The target is a receptor ligand binding region domain-containing protein from Ascaridoidea.

Target sequence: MNSSASQSTKELGSKESRRTKLRPSTREPEEYIFIMRAGETIDEVFPNWIEQSHLDQNYYCPFNLNIPIELPRRENNAHEYAIDPPLSECGMAMSQIVARQLKKKRINLRYIFSSPALACIQTATQLAKILRKTGIICVEGGISGDAESMNVTMSLESLLKQRYPIDITYKPILNKLPNEDFEETIERIAGIFKQLSSKGTPSLFVCDTLAMYAICIATERQFRPRGIVRETYMKQAFPAASIMTIRQHKTDEQIVFELLLDYLCPITHIAGCTRINPAYLRSDENEDIVRQ

Starting minibinder: MSEYGLLIFYLKDKEFLFPIFLLENEESARKSLKKRLKKVVKFAEKNGISEFDKVKLFFNLPGSELTDEQIKKIVIEELKKFGIKIK

Computed backbone of the complex, before any changes:
């Protein structure tokens, strides 16, 4: 693997003005916003995992090592986990790998904003722990692309009791999502992202696929002309545990966002390790199939 | 540097994939595997497993001082401490 942030920055800057050569006071990590999709969830690999593990309020027997041996306690395990599934072991591991990349870059996050979905909270928790942050996760319903899950997410009280590093002083912009169509959802997430990003950097957003899309098209013109993207393509564009880096800086009275494609090394998903489920392997047949 | 790999435990016609990491040298690998493999022990206890047919390692490629066989040896040693046999 060949990654050199200084080489990539040098190539990007070569077409710009001569002013990009020396930036001793920029402290580039201090201007950065990281947007991370939650890691892989159990149901993404094992669609019937609740039945197969016999999960109910008092019993749970994982049938695969990619399924966590223990789960957070919910008010109604089977119902809530059907709508708000947890990370797989691979999802936890990939989150830690991303966290170690940020640690190697010496990123000192000022804020972590997370969707209330359990997978997002768990992903954010792995980053907080590796980066040695406590009480830092700001739970924000307004960056959720999934209104259905909002009805079953864990309460702040439950998260604190189970020792998630939640910032209890944070007041979310939204606790409840309005009735929205697709474009209204995209506009909401983009608006809330811009509002939260102004609170300070470096910051991390941990979110779902639709929020990754919304923030992507809101922040940089090179993504805006991409046109309309189908949901399945969005999932291909923003795979589990994928992360993008956005630089926030001011020009006059406006805040400008710039996507930095080469700041972090590409995050490779281990599809093979999560694809031993026969139903998963047959997904390639569905793409080639003529409705038969 | 973040290194990761996959352990695959075999039992009859089943394969159990388990991600591992921090395998740069023997010291880091022993520390990481000691912690990670407790989950394998708990899984085995819940499923009444005392023996796996074999274990293989995939994706231990970038930057490790250890060979796949050295990592496999550590895995076998750690599981043996809890009465779980390989092979």
């Amino acid at each position: 693997m060949n990654s050199s942030a200084s080489q990539s920055t040098k190539e990007l800057g070569s077409k710009e003005s001569r002013r990009t050569k020396l930036r001793p006071s920029t402290r580039e990590p201090e201007e950065y916003i990281f947007i991370m999709r939650a890691g892989e969830t159990i149901d993404e690999v094992f669609p019937n995992w609740i039945e197969q593990s016999h999960l109910d309020q008092n019993y749970y027997c994982p049938f695969n090592l990619n399924i966590p041996i223990e789960l957070p306690r919910r008010e109604n395990n089977a119902h809530e986990y059907a709508i708000d599934p947890p990370l797989s072991e691979c999802g936890m591991a990939m989150s830690q790998i991303v966290a170690r990349q940020l640690k190697k870059k010496r990123i000192n996050l000022r804020y972590i904003f997370s969707s209330p979905a359990l997978a997002c909270i768990q992903t954010a928790t792995q980053l907080a722990k590796i980066l040695r942050k406590t009480g830092i996760i700001c739970v924000e319903g307004g960056i959720s692309g999934d209104a259905e899950s909002m009805n079953v997410t864990m309460s702040l009280e439950s998260l604190l009791k189970q020792r998630y590093p939640i910032d209890i002083t944070y007041k979310p912009i939204l606790n409840k999502l309005p009735n929205e169509d697709f474009e209204e959802t995209i506009e909401r997430i983009a608006g809330i992202f811009k509002q939260l990003s102004s609170k300070g950097t470096p910051s991390l957003f941990v979110c779902d696929t639709l929020a990754m899309y919304a923030i992507c098209i809101a922040t940089e013109r090179q993504f805006r002309p991409r046109g309309i993207v189908r949901e399945t393509y969005m999932k291909q564009a923003f795979p589990a545990a994928s992360i993008m880096t956005i630089r926030q800086h001011k020009t006059d009275e406006q805040i400008v966002f710039e996507l930095l494609l080469d700041y972090l090394c590409p995050i490779t998903h281990i599809a093979g390790c999560t694809r031993i489920n026969p139903a998963y392997l047959r997904s390639d047949e569905n793409e080639d199939i003529v409705r038969q | 540097m973040s290194e990761y790999g996959l352990l695959i435990f075999y039992l009859k016609d089943k394969e159990f994939l388990f991600p591992i990491f921090l395998l740069e040298n023997e010291e880091s690998a022993r520390k990481s595997l000691k912690k990670r493999l407790k989950k394998v022990v708990k899984f085995a206890e819940k499923n009444g497993i005392s023996e796996f047919d074999k274990v293989k390692l995939f994706f231990n490629l970038p930057g490790s001082e250890l060979t796949d066989e050295q990592i496999k040896k550590i895995v076998i040693e750690e599981l043996k401490k809890f009465g779980i046999k390989i092979k």

All structures and binding outcomes described here are model predictions, and none has been measured.

The first variant, L6G+L17W+V40A, is far less likely to bind than the starting design, by the model. In the starting binder, L6 on strand 1 rests on target I270, V40 on helix 1 rests on target L65, and L17 on strand 2 only grazes target N64, L65 and N66. The variant cannot be placed reliably on the target. Two shortened hydrophobic side chains or the bulky new indole could be responsible, and we cannot separate them. The starting design remains the parent.

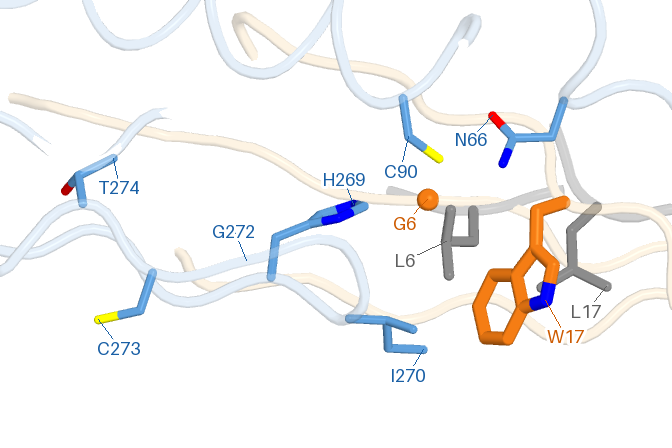
Binder mutations L17W and L6G near target N66, C90 and I270, with old side chains in gray, new ones in orange and target residues in blue. Only one of the repeated predictions is pictured each time, with dashes for its possible hydrogen bonds; the discussion ignores those that don't recur across predictions.

Y4S+F16E+F43V also comes out much less likely to bind. It removes three binder aromatics: Y4 on strand 1, which touches target I97; F16 on strand 2, which lies against target N64 and L65; and F43 on helix 1, which covers target F63, N64, L65 and I69. No dependable pose emerges. Lost nonpolar surface is a reasonable explanation, though no single mutation can be blamed.

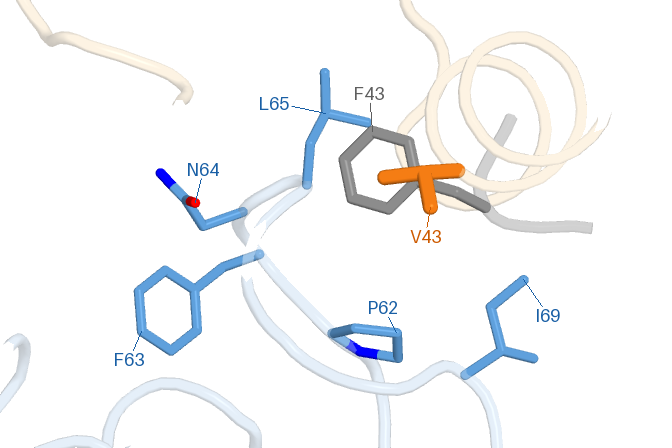
Binder mutation F43V beside target P62, F63, N64, L65 and I69.

With F18L alone, the model finds binding far less likely. The parent's F18, on strand 2, presses against target L65, whereas leucine hardly reaches it, and binder P19 also loses its contact with target E89. Hydrophobicity by itself is apparently not enough here, and the position seems to need the reach of the ring.

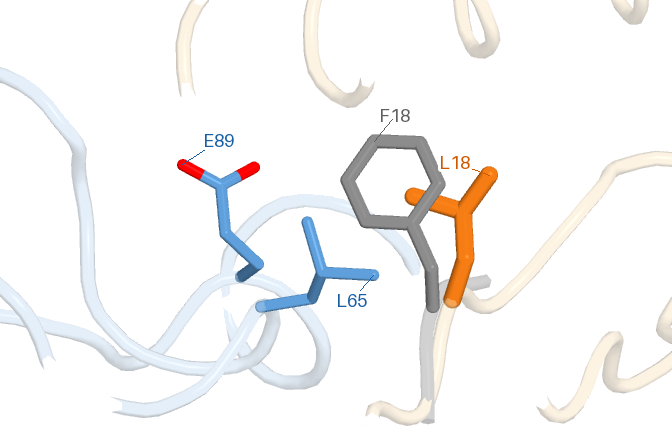
Binder mutation F18L with target L65 and E89.

Y4V+F21Q+K39N is predicted to be much less likely to bind. In the parent, Y4 meets target I97, F21 on strand 2 lies along a target helix at A93, Q96 and R100, and K39 on helix 1 forms a salt bridge with target E89. Packing and charge change together, and without a trustworthy pose we cannot say which matters more.

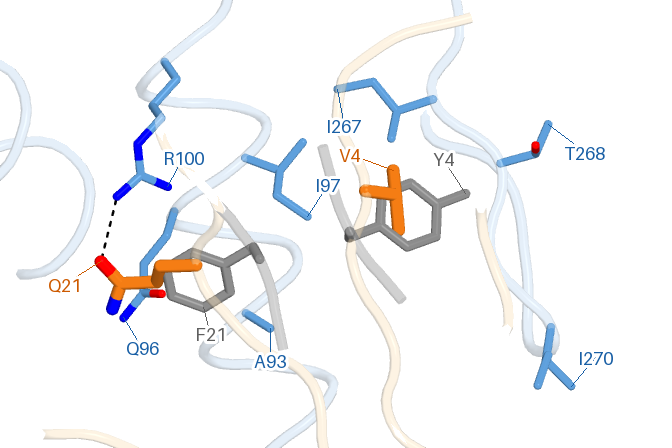
Binder mutations Y4V and F21Q near target A93, Q96, I97 and R100.

F43L sharply lowers the modelled likelihood of binding. The binder's phenylalanine spreads across target loop residues F63, N64, L65 and I69, and with leucine the model no longer settles on a pose. As at position 18, a smaller, branched hydrophobe seems a poor substitute for a broad aromatic face.

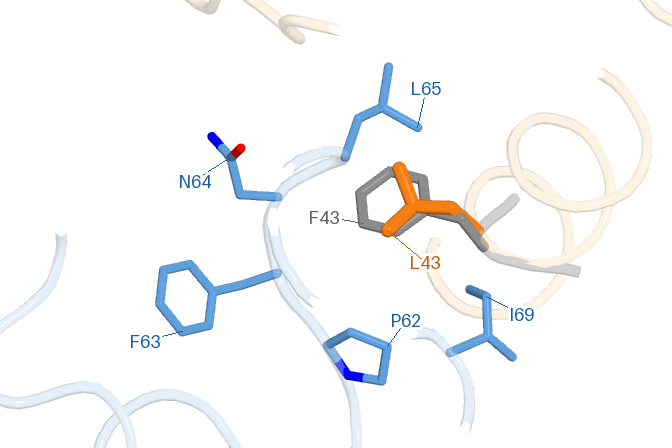
Binder mutation F43L against target F63, N64, L65 and I69.

F21H leaves the design less likely to bind, according to the model. Histidine hydrogen bonds to target Q96 and R100 and still lies against both, while trading the phenylalanine's contact with target A93 for one with I97. These look like reasonable interactions, and they do not readily explain the decline.

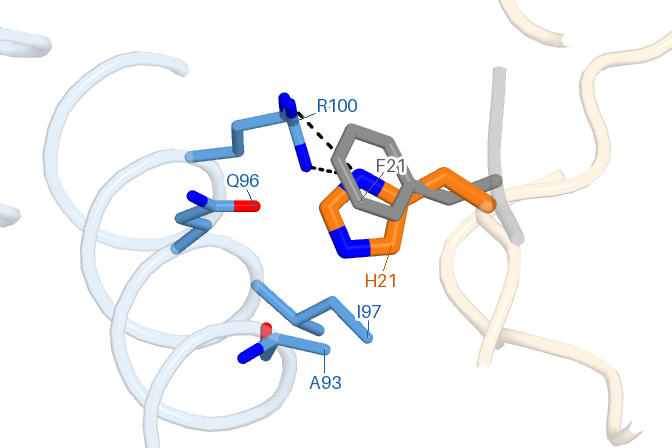
Binder mutation F21H with target A93, Q96, I97 and R100.

The model rates K39Q less likely to bind than the parent. The binder's lysine both leans on target E89 and pairs with its charge, while glutamine offers it only a hydrogen bond. A neutral amide is probably a weaker partner for that carboxylate.

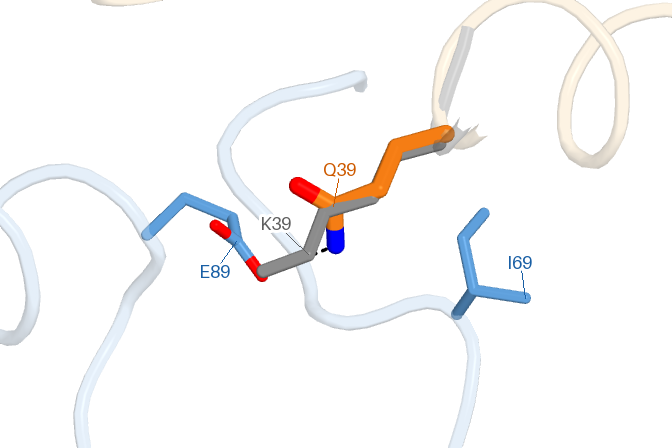
Binder mutation K39Q near target I69 and E89.

For F21S, predicted binding is again less likely. Serine hydrogen bonds to target R100 but gives up the ring's packing against target A93, Q96 and R100. It may simply be too short to engage enough of this helix.

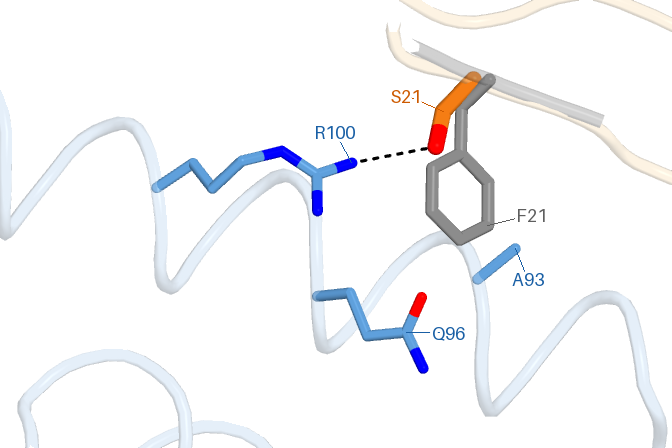
Binder mutation F21S facing target A93, Q96 and R100.

K42E makes binding less likely in the model. The parent's K42, on helix 1, lies against target I69 and forms a salt bridge with target E70. Glutamate keeps the I69 contact but loses the bridge and puts like charges near each other, which plausibly contributes. Binder Y4 picks up target I267 and a hydrogen bond to the backbone of target T268, without making up the difference.

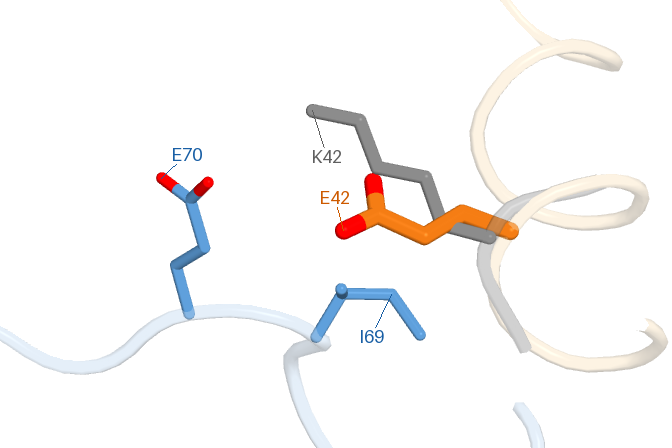
Binder mutation K42E beside target I69 and E70.

F43G is far less likely to bind, by the model. Glycine leaves nothing to cover target F63, N64, L65 and I69, and it may also loosen the binder's helix 1. No reliable pose is found. Together with F43L, this suggests that the ring is a main anchor on the target loop.

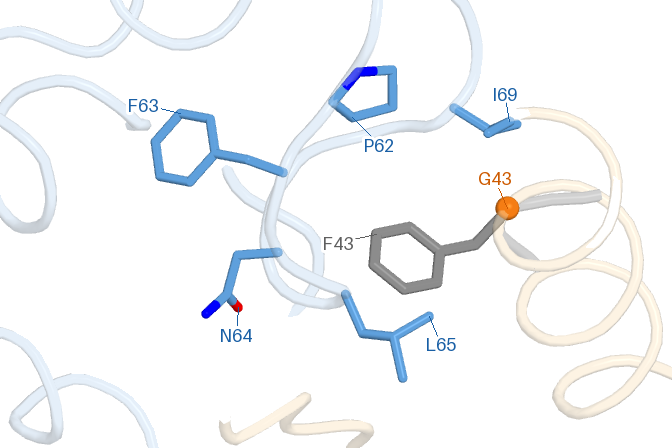
Binder mutation F43G, with the variant laid onto the parent's pose, near target F63, N64, L65 and I69.

Y4A reduces the predicted chance of binding. Alanine still touches target I97, as the binder's tyrosine does, so a missing partner does not account for the result. Perhaps a methyl group just buries less of that surface than a ring.

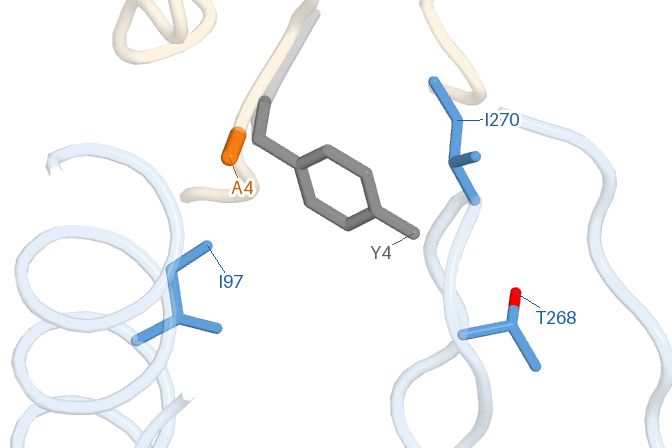
Binder mutation Y4A with target I97, T268 and I270.

F21Q, now on its own, is more likely to bind by the model and becomes the parent. Glutamine replaces the ring's packing with hydrogen bonds to target Q96 and R100. Both are long polar side chains, and a flexible amide can reach the pair where serine reaches only R100. Histidine bonds to both as well and still fares worse than phenylalanine, so shape or flexibility presumably matters beyond the bonds themselves. The result also suggests that the earlier drop with Y4V+F21Q+K39N comes from the other mutations or from the combination.

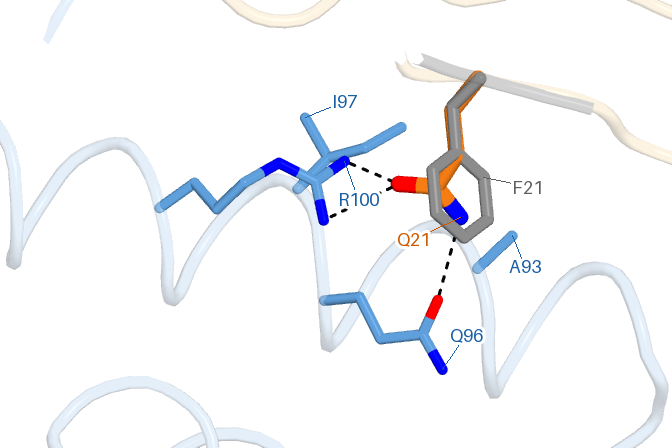
Binder mutation F21Q alongside target A93, Q96, I97 and R100.

Against this new parent, Q21Y makes predicted binding far less likely. Tyrosine lies against target Q96 and hydrogen bonds to it, but the glutamine's bond to target R100 is gone. A long, rigid ring may be unable to position its hydroxyl for both partners.

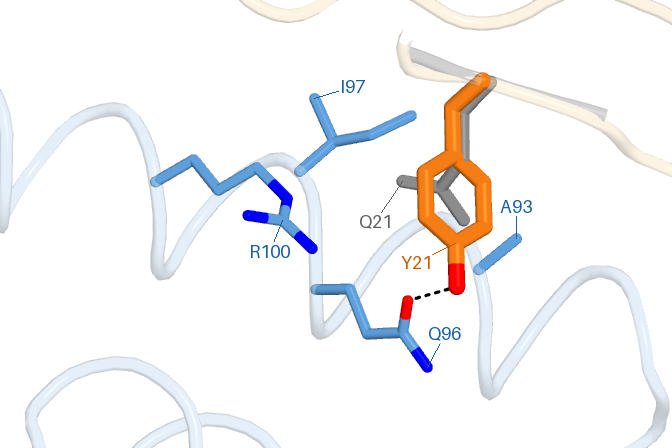
Binder mutation Q21Y near target Q96 and R100.

K42M is much less likely to bind, the model predicts. Methionine touches target I69 just as lysine does, and binder L22 loses its contact with target R100. In this parent's pose K42 shows no salt bridge to target E70, so we cannot blame a broken bridge. The positive charge may still help near that glutamate, which would fit K42E too, but the contacts do not explain so large a drop.

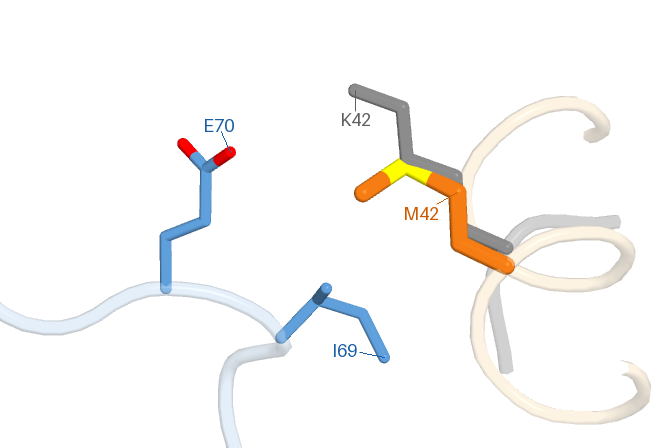
Binder mutation K42M with target I69 and E70.

F16N raises the modelled likelihood of binding and is carried forward with F21Q. In the parent, F16 now touches only target L65. Asparagine fits against both target N64 and L65 and hydrogen bonds to the L65 backbone. Its neighbours on strand 2 engage as well: the backbone of binder E15 bonds to target N64, and binder L17 meets target C90. Further away, binder K46 gains target I69 as binder F43 loses it, Q21 loses its bond to target Q96, and L22 leaves target R100. A small amide probably lets the strand settle against the loop's polar groups in a way that a phenyl ring cannot.

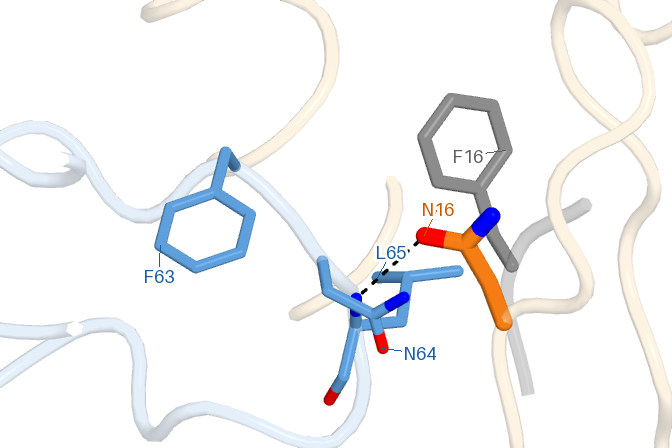
Binder mutation F16N beside target F63, N64 and L65.

With L6I, the design is about as likely to bind as the parent, by the model, and the mutation is not kept. Isoleucine rests on target I270 as leucine does. Binder Q21 regains its hydrogen bond to target Q96 and binder N60 touches target H269, with no clear net effect. Either isomer seems acceptable here.

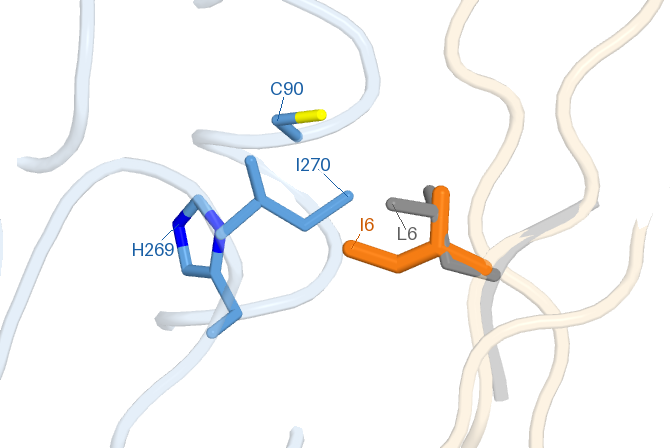
Binder mutation L6I near target C90, H269 and I270.

L6I+D13G+N60I is predicted to be more likely to bind, and all three mutations are kept. The parent's N60, in a loop, has no stable partner on the target, whereas isoleucine lies against target I97 and H269. Binder I6 now only brushes target C90, H269 and I270, where leucine sat on I270. Loop position 13 makes no lasting target contact as either aspartate or glycine, and binder F43 gains target P62. The new hydrophobic contact at 60 is a tempting explanation, especially as L6I alone is neutral, but N60I is never tested by itself, and D13G could act through loop geometry or charge.

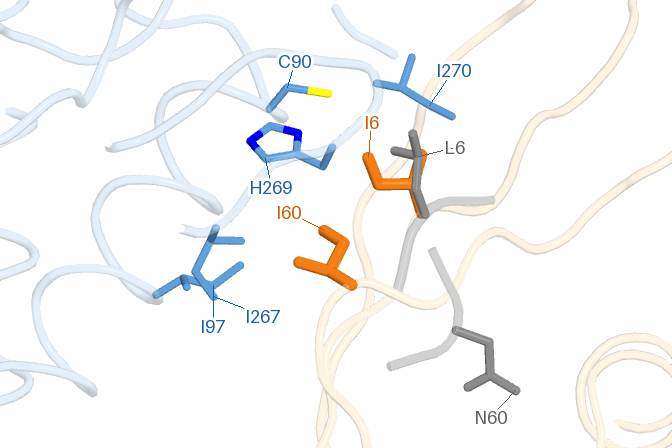
Binder mutations N60I and L6I, with the old binder laid onto the new pose, near target I97, H269 and I270.

The best design overall is therefore L6I+D13G+F16N+F21Q+N60I. The model finds it far more likely to bind than the starting design and is confident in its interface.

Final sequence: MSEYGILIFYLKGKENLFPIQLLENEESARKSLKKRLKKVVKFAEKNGISEFDKVKLFFILPGSELTDEQIKKIVIEELKKFGIKIK

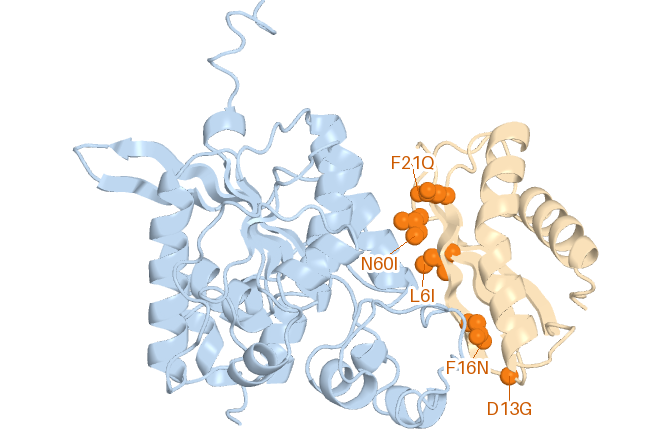
The whole final complex, with the target in pale blue, the binder in pale orange and side chains that differ from the start as orange spheres.

Above all, the predictions favor a binder that wraps the target loop around L65 in nonpolar side chains. Binder F9, F18, V40, F43 and F52 all meet that leucine in the final complex, and positions 18 and 43 are best left as phenylalanine, since even leucine is very costly at either. Along the same loop the model prefers polar partners. A small amide at binder 16 bonds to target N64 and the L65 backbone, the backbones of binder E15 and L17 bond to target N64 and N66, and binder K46 and N47 reach the backbone of target Y60 and P62.

Near target E70 and E89, the predictions favor positive charge on binder helix 1. In the final design R36 pairs with target E89 and K42 with target E70. Lysine is also preferred to glutamine at binder 39, although it ends up against target I69. Neutralizing either lysine, or reversing the charge at 42, is best avoided.

Over the target helix carrying Q96, I97 and R100, the model favors tyrosine at binder 4, which finally lies against all three and hydrogen bonds to Q96 and R100. Glutamine is the best residue tried at binder 21, ahead of the rings and of serine, even though it keeps no steady contact in the final complex. Beside this helix, binder F58, I60 and L61 give hydrophobic cover to the patch formed by target I97, I267, H269 and I270, an arrangement the predictions support only as part of the combined design.